# Side-chain choices in an antibody against a YCII-related protein

The target is a YCII-related domain-containing protein from Pleosporomycetidae: MASTSAAPLQEWLVIVPDHSGVLHKRLAARPKHLEGLKADRDDMWLWGGAMLEEPIKEGDTNPPKMAGSACLIGAKTREEVVEKLKNDVYVKEGVWNLDEVKIIPFKSALRKAL

The starting design is an antibody Fv: VH: QVQLQESGPGLVKPSETLSLTCTVSGFSGSFYDDHWVRQAPGKGLEWLGVIIHDIGRIYNTPFTSRLTISVDTSKNQFSLKLSSVTAADTAVYYCARGISFDPEHWGQGTLVTVSS VL: EIVLTQSPDFQSVTPKEKVTITCRASQSIESFLHWYQQKPDQSPKLLIKHTTELLSGIPSRFSGSGSGTDFTLTINSLEAEDAATYYCQQMLDLPLTFGQGTKLEIK

Predicted starting complex, target first:
């Protein structure tokens, strides 16, 4: 019997690009996506954000040109991470391209806010 | 439960700026999109623009040079300024809040008349 | 810009009848379409989101169907309180656009 009942959470670096041409779908689904993350365990979403096609320009009030997500997930196994990603509204709405996802075990050394 | 209420002057002179505020109460979500929509008397609905919480603003194309949507999170308010108005801007103005561009919560609407 | 064309513009109907209102998009909007009801002197009320999702508190006689460019709002066994103007709205692409409206009157 394989057991992970005592295993601590691991960090998983996740990089998931969006499908081509779906920024409008991402914008529409973003509130549901974020509320879903907020409802998860406090130690699951360690950080996260949108990958951008270009840097944000000072004074620009338009939405950024988001092209995917990068995040750090606390989970016991890779399979838990995969299941969480598959059930995200961004997959349901055709935003995330899970065929191109990278899920990499990670060990944080430094975290600071900009 | 959730209530939106538009406020502001009901009469605006041509060439001046129309300014409205929407006050939101009873809403508990952290992420949302706030819209302004108008309806000229006897006409259909016209979407003016949206401000998406913590992300940005998008205005309907004819209004990009005249429209500003802003937010005051501390007062649970968002507002509309439309500059250089003409009689064609006479309409009932609605504020609305949605979660995924699905505005479920609407104010009662306020008639703004543009007249000399 | 995506144009939504509703049909008919106006329909006079008898209570208990089945009513069908159509909305046609100028290009595919997949299933990203909402239906609103607006009674005289009231604000719009969201009935159905994402083509088929009936909002809480909306009577089950309302239903939506379609995909791509052709969408339908159906009212089974119309009631007198359903006299209103109905609008479709697409939310696939910006700017968000509404159909021109369909006014239902009850005889």
């Amino acid at each position: 019997m394989a057991s992970t009942s005592a295993a601590p959470l691991q960090e998983w670096l996740v990089i998931v690009p969006d499908h081509s041409g779906v920024l409008h779908k991402r914008l529409a689904a973003r509130p549901k996506h974020l509320e879903g993350l907020k409802a998860d365990r406090d130690d699951m979403w360690l950080w996260g954000g949108a990958m951008l096609e270009e840097p944000i320009k000072e004074g620009d009030t338009n939405p950024p040109k988001m092209a995917g997500s990068a995040c750090l997930i606390g989970a016991k196994t890779r399979e838990e991470v995969v299941e969480k990603l598959k059930n995200d509204v961004y997959v349901k709405e055709g935003v995330w391209n899970l065929d191109e996802v990278k899920i990499i075990p990670f060990k944080s050394a430094l975290r600071k806010a900009l | 439960q959730v209530q939106l209420q538009e406020s502001g002057p009901g009469l605006v002179k041509p060439s001046e700026t129309l300014s409205l505020t929407c006050t939101v109460s009873g809403f508990s979500g952290s992420f949302y999109d706030d819209h302004w929509v108008r309806q000229a008397p006897g006409k259909g609905l016209e979407w003016l623009g949206v401000i998406i919480h913590d992300i940005g603003r998008i205005y309907n194309t004819p209004f990009t040079s005249r429209l500003t949507i802003s937010v005051d999170t501390s007062k649970n308010q968002f507002s509309l300024k439309l500059s250089s108005v003409t009689a064609a801007d006479t309409a009932v103005y609605y504020c609305a809040r949605g979660i995924s561009f699905d505005p479920e919560h609407w104010g009662q609407g306020t008639l703004v008349t543009v007249s000399s | 810009e995506i144009v939504l064309t509703q049909s008919p513009d106006f329909q006079s109907v008898t209570p208990k009848e089945k009513v069908t209102i159509t909305c046609r998009a100028s290009q595919s909007i997949e299933s990203f379409l909402h239906w609103y009801q607006q009674k005289p002197d009231q604000s719009p009320k969201l009935l159905i989101k994402h083509t088929t999702e009936l909002l809480s508190g909306i009577p089950s006689r309302f239903s939506g169907s379609g995909s791509g460019t052709d969408f339908t709002l159906t009212i089974n066994s119309l009631e007198a309180e359903d006299a209103a103007t109905y609008y479709c709205q697409q939310m696939l692409d910006l700017p968000l656009t509404f159909g021109q409206g369909t006014k239902l009157e009850i005889k």

Numbering is sequential along each chain and follows no antibody scheme. Antibody residues are labeled heavy or light. The structures are computed, so every effect on binding described here is a prediction.

The site combines a helical surface, including target H24, K25, L27, A28, P31, E35 and K38, with a loop spanning target T61 to P64. At the start, heavy CDR-H1 and CDR-H3 lie against the helical surface, CDR-H2 reaches the loop, and the light chain meets target H24 and K25.

## 1. Heavy 55 and light 92

The variant combines I to E at heavy position 55 with L to Y at light position 92, and predicted affinity decreases sharply. Heavy I55 originally rests against target R30, P63 and M66, and light L92 against target H24. The variant has no reliable binding pose. A charge beside proline and methionine may be costly, as may the larger ring, but their effects cannot be separated.

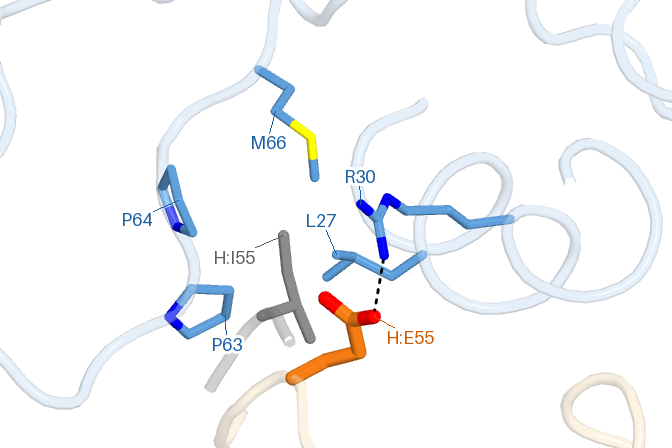
I to E at heavy position 55, with the old side chain gray, the new one orange, and target L27, R30, P63, P64 and M66 blue. Only one of the repeated predictions is pictured each time, with dashes for its possible hydrogen bonds; the discussion ignores those that don't recur across predictions.

## 2. Heavy 29 and 53

With G to L at heavy position 29 and H to Q at heavy position 53, predicted affinity is lower. Heavy G29 has no stable target contact, while heavy H53 has a backbone hydrogen bond with target R30. The new complex is too uncertain to show contacts, though either mutation could alter a loop's shape.

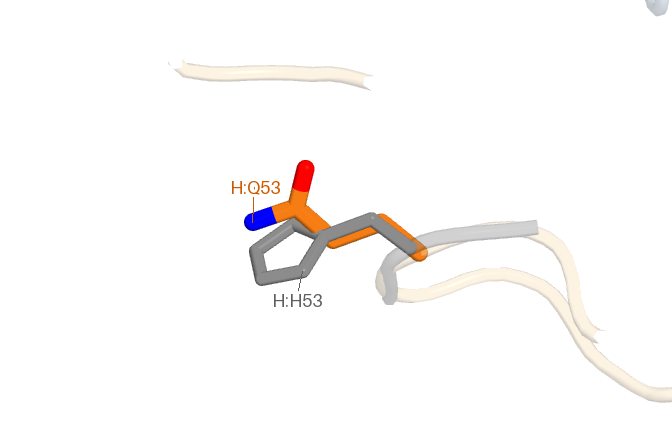
H to Q at heavy position 53, with no target residue near enough to draw.

## 3. Light 92

Changing L to I at light position 92 decreases predicted affinity. Leucine lies against target H24, whereas the isoleucine variant cannot be placed with confidence. The side chains are equal in size, which suggests that branching next to the backbone fits poorly here.

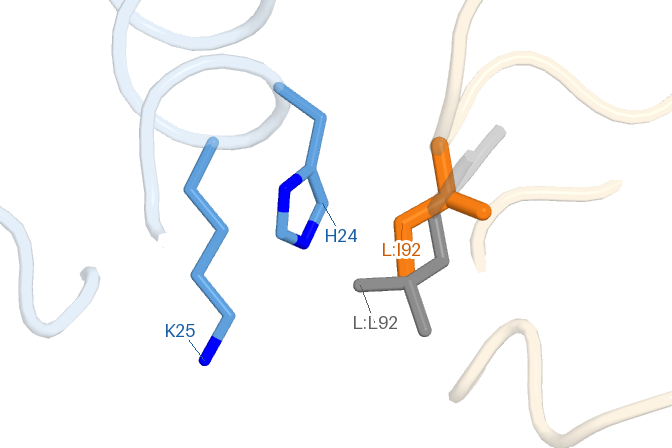
L to I at light position 92, beside target H24 and K25.

## 4. Heavy 30 and 52

S to E at heavy position 30, together with I to Y at heavy position 52, gives lower predicted affinity. Heavy S30 has a hydrogen bond to target K38 and a backbone one with target E35, while heavy I52 grazes target L27. No dependable pose emerges. Glutamate might repel target E35, or tyrosine might crowd the interface.

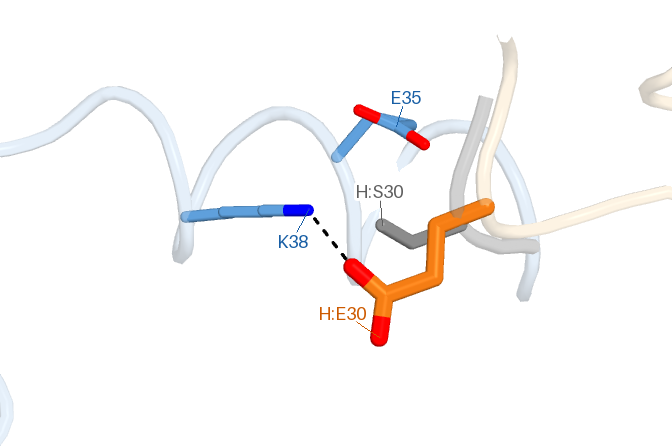
S to E at heavy position 30, with target E35 and K38.

## 5. Light 32

After F to Y at light position 32, predicted affinity increases, and this becomes the best design so far. Phenylalanine leans on target K25; tyrosine instead packs against target E93 and hydrogen-bonds to it. The added hydroxyl probably helps by offering a donor to the carboxylate while preserving the ring. Heavy I52 also settles against target L27.

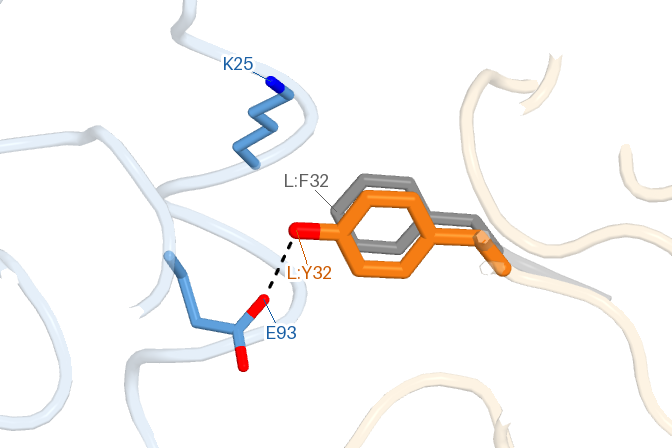
F to Y at light position 32, with target K25 and E93.

## 6. Heavy 99

I to V at heavy position 99 leaves predicted affinity about the same. In this comparison both side chains only brush target A28, P31 and K32, so removing a methyl group apparently costs little. Heavy F31 gains a backbone hydrogen bond with target E35 without evident benefit, and isoleucine stays.

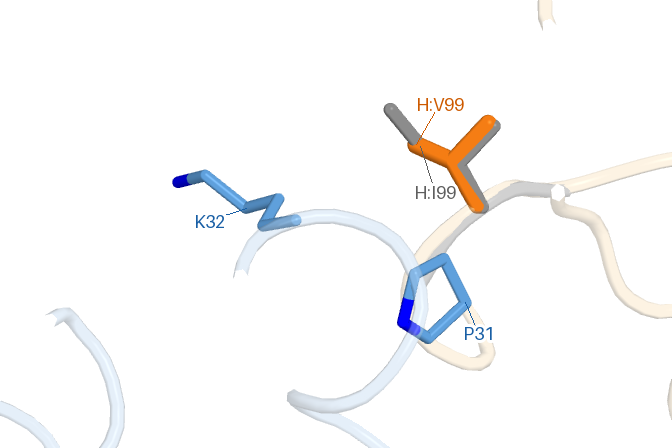
I to V at heavy position 99, near target P31 and K32.

## 7. Heavy 100

For S to M at heavy position 100, predicted affinity is much lower. Serine hydrogen-bonds to the backbone of target A28. The variant's position on the target is uncertain, but methionine lacks the hydroxyl and is probably too long for so close an approach.

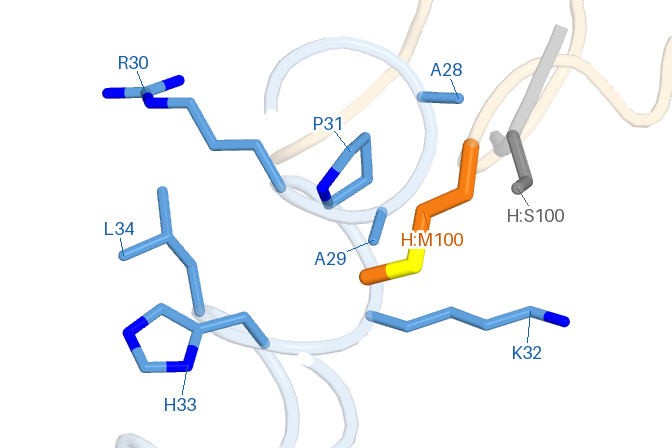
S to M at heavy position 100, overlaid on the earlier design's pose, with target A28 through L34.

## 8. Light 92

The mutation is L to G at light position 92, and predicted affinity is higher. Glycine is carried forward. In the preceding best design, leucine both packs against target H24 and shares a backbone hydrogen bond with it; glycine keeps only the bond. Given the isoleucine result, the backbone seems to matter most, and dropping the side chain may relieve crowding or strain.

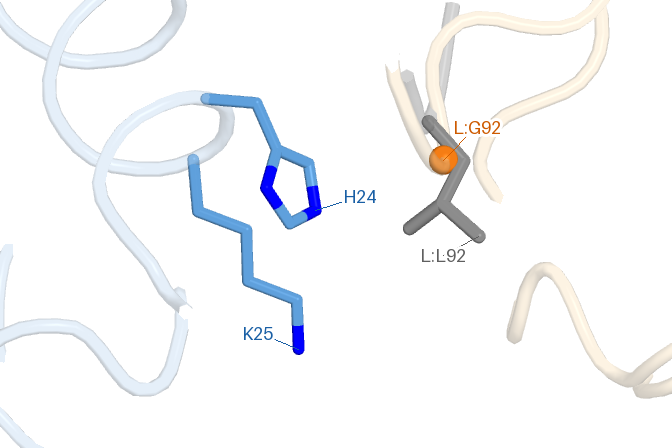
L to G at light position 92, beside target H24 and K25.

## 9. Heavy 33

With D to Y at heavy position 33, predicted affinity decreases greatly, and the variant is set aside. Aspartate has no persistent target contact, whereas tyrosine hydrogen-bonds to the backbone of target L27 and meets target P31. Light Y32 also gains packing with target K25. However, heavy I99 loses its packing with target P31, and heavy S100 its bond to target A28. The ring may make its contacts at the expense of CDR-H3.

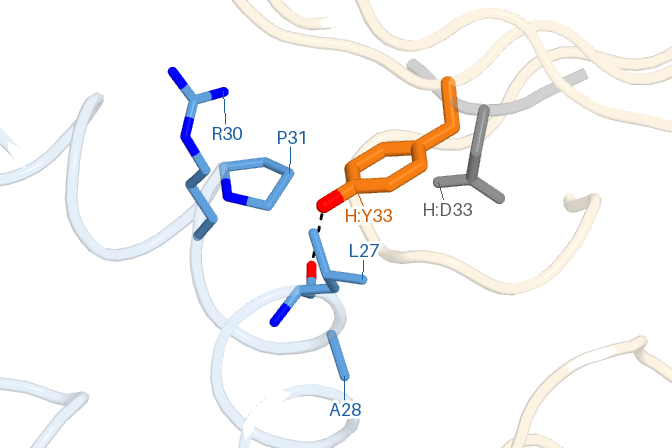
D to Y at heavy position 33, with target L27, A28, R30 and P31.

## 10. Heavy 99

I to L at heavy position 99 yields lower predicted affinity. In the best design so far, isoleucine rests on target P31, but leucine only skims target A28 and P31. Since valine is tolerated in variant 6, branching near the backbone may suit this position.

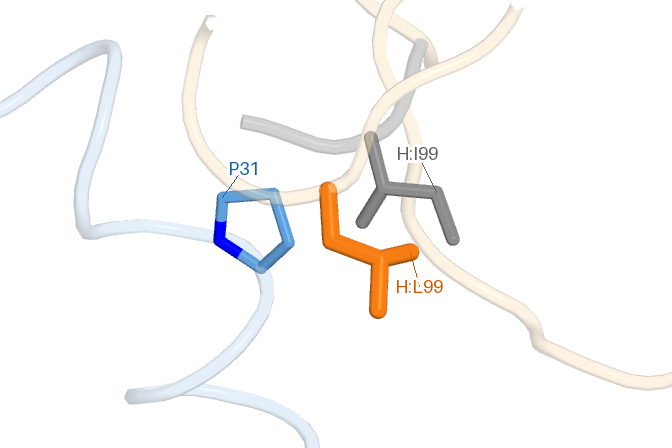
I to L at heavy position 99, next to target P31.

## 11. Heavy 101

On changing F to I at heavy position 101, predicted affinity decreases. Both residues contact target L27 and A28, but heavy I99 loses its packing against target P31. A new salt bridge between heavy D54 and target R30 evidently does not compensate. The broad ring may help seat the whole CDR-H3 loop.

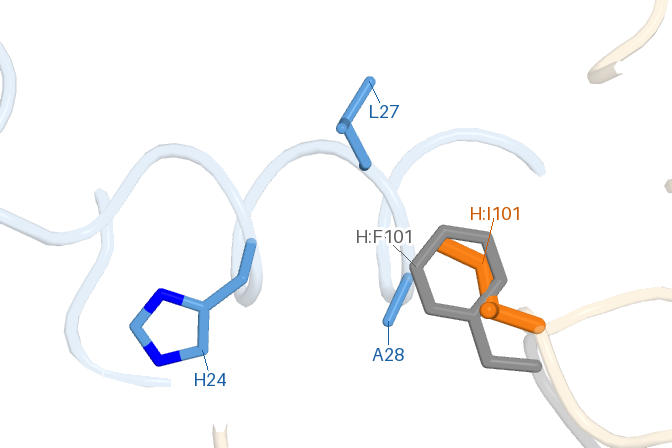
F to I at heavy position 101, with target H24, L27 and A28.

## 12. Heavy 31

Following F to V at heavy position 31, predicted affinity is essentially unchanged, and phenylalanine is retained. Its ring spans target P31, L34, E35 and K38, while valine reaches only target P31. The nonpolar contact with proline may supply most of what this position contributes.

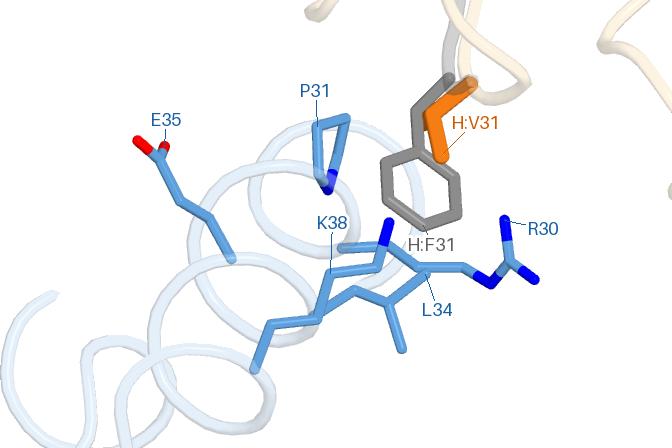
F to V at heavy position 31, with target R30, P31, L34, E35 and K38.

## 13. Heavy 31 and light 32

Pairing F to W at heavy position 31 with Y to H at light position 32 leaves predicted affinity roughly level, and neither is kept. Tryptophan covers the same target residues as phenylalanine. The shorter histidine loses the hydrogen bond to target E93 and scarcely reaches it. The effects could both be small, or they could cancel.

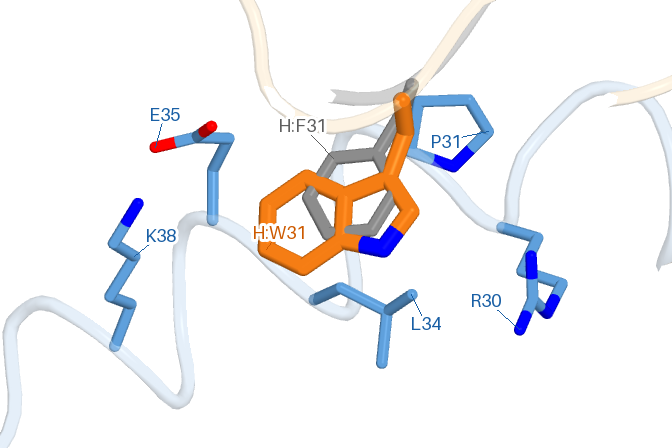
F to W at heavy position 31, with target R30, P31, L34, E35 and K38.

## 14. Heavy 55 and 56

This variant has I to L at heavy position 55 and G to A at heavy position 56; its predicted affinity is far lower. Heavy I55 sits against target R30 and P63, and heavy G56 lightly touches target T61, N62 and P63. No trustworthy arrangement is found for the variant. The turn may need isoleucine's shape, glycine's flexibility, or both.

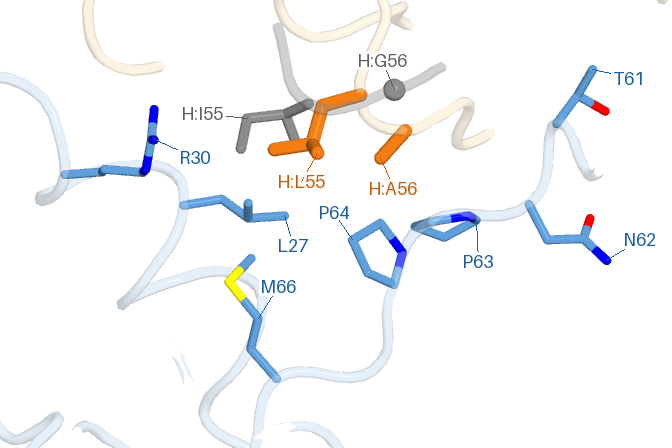
I to L at heavy position 55 and G to A at heavy position 56, with target R30, T61 through P64, and M66.

## 15. Heavy 33 and light 91

When D to Y at heavy position 33 accompanies M to F at light position 91, predicted affinity increases greatly, and both are kept. Heavy Y33 hydrogen-bonds to the backbone of target L27 and packs against target L27 and P31, contacts that aspartate lacks. Light F91 meets target A28, as methionine does. Heavy S100 gains packing with target P31, while heavy I52 loses its own with target L27.

Unlike in variant 9, the CDR-H3 contacts survive. Light F91 may support that loop in a position that accommodates the tyrosine, although its effect alone is untested.

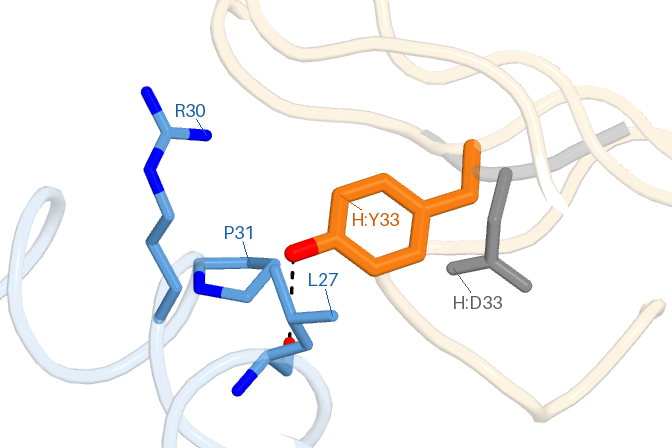
D to Y at heavy position 33, with target L27, R30 and P31.

## The resulting design

Variant 15 is the best overall, with predicted affinity far higher than at the start. It carries heavy Y33 and light Y32, F91 and G92: VH: QVQLQESGPGLVKPSETLSLTCTVSGFSGSFYYDHWVRQAPGKGLEWLGVIIHDIGRIYNTPFTSRLTISVDTSKNQFSLKLSSVTAADTAVYYCARGISFDPEHWGQGTLVTVSS VL: EIVLTQSPDFQSVTPKEKVTITCRASQSIESYLHWYQQKPDQSPKLLIKHTTELLSGIPSRFSGSGSGTDFTLTINSLEAEDAATYYCQQFGDLPLTFGQGTKLEIK

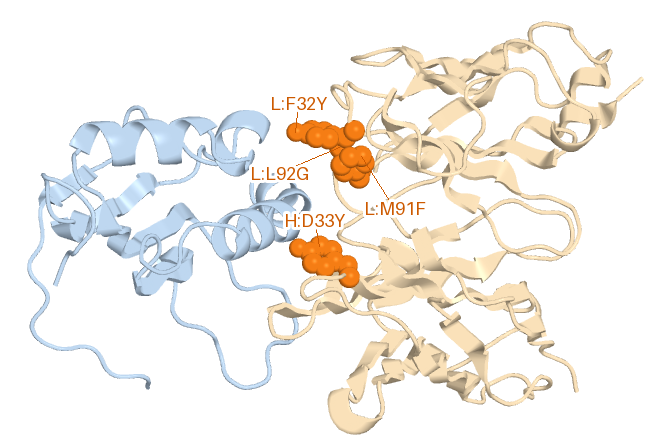
The final complex, with the target pale blue, the antibody pale orange, and side chains that differ from the start as orange spheres.

## What the target asks of a binder

The predictions favor nonpolar packing around target L27, A28 and P31, with hydroxyls bonded to the target backbone. That means a small polar residue at heavy 100, isoleucine or valine at heavy 99, a ring at heavy 101, and heavy Y33 paired with light F91. Nearby, they favor tyrosine at light 32 facing target E93 and glycine at light 92 beside target H24, while heavy 31 accepts nonpolar residues of different sizes.

The favored design also keeps heavy I55, R57 and I58 against the target loop, heavy S30 bonded to target K38, and light E30 in a salt bridge with target K25, though none of these is varied alone.

The predictions disfavor methionine at heavy 100, leucine at heavy 99, isoleucine at heavy 101 or light 92, and heavy Y33 without light F91. Changes in CDR-H2 also warrant caution, since every double mutation involving that loop lowers predicted affinity.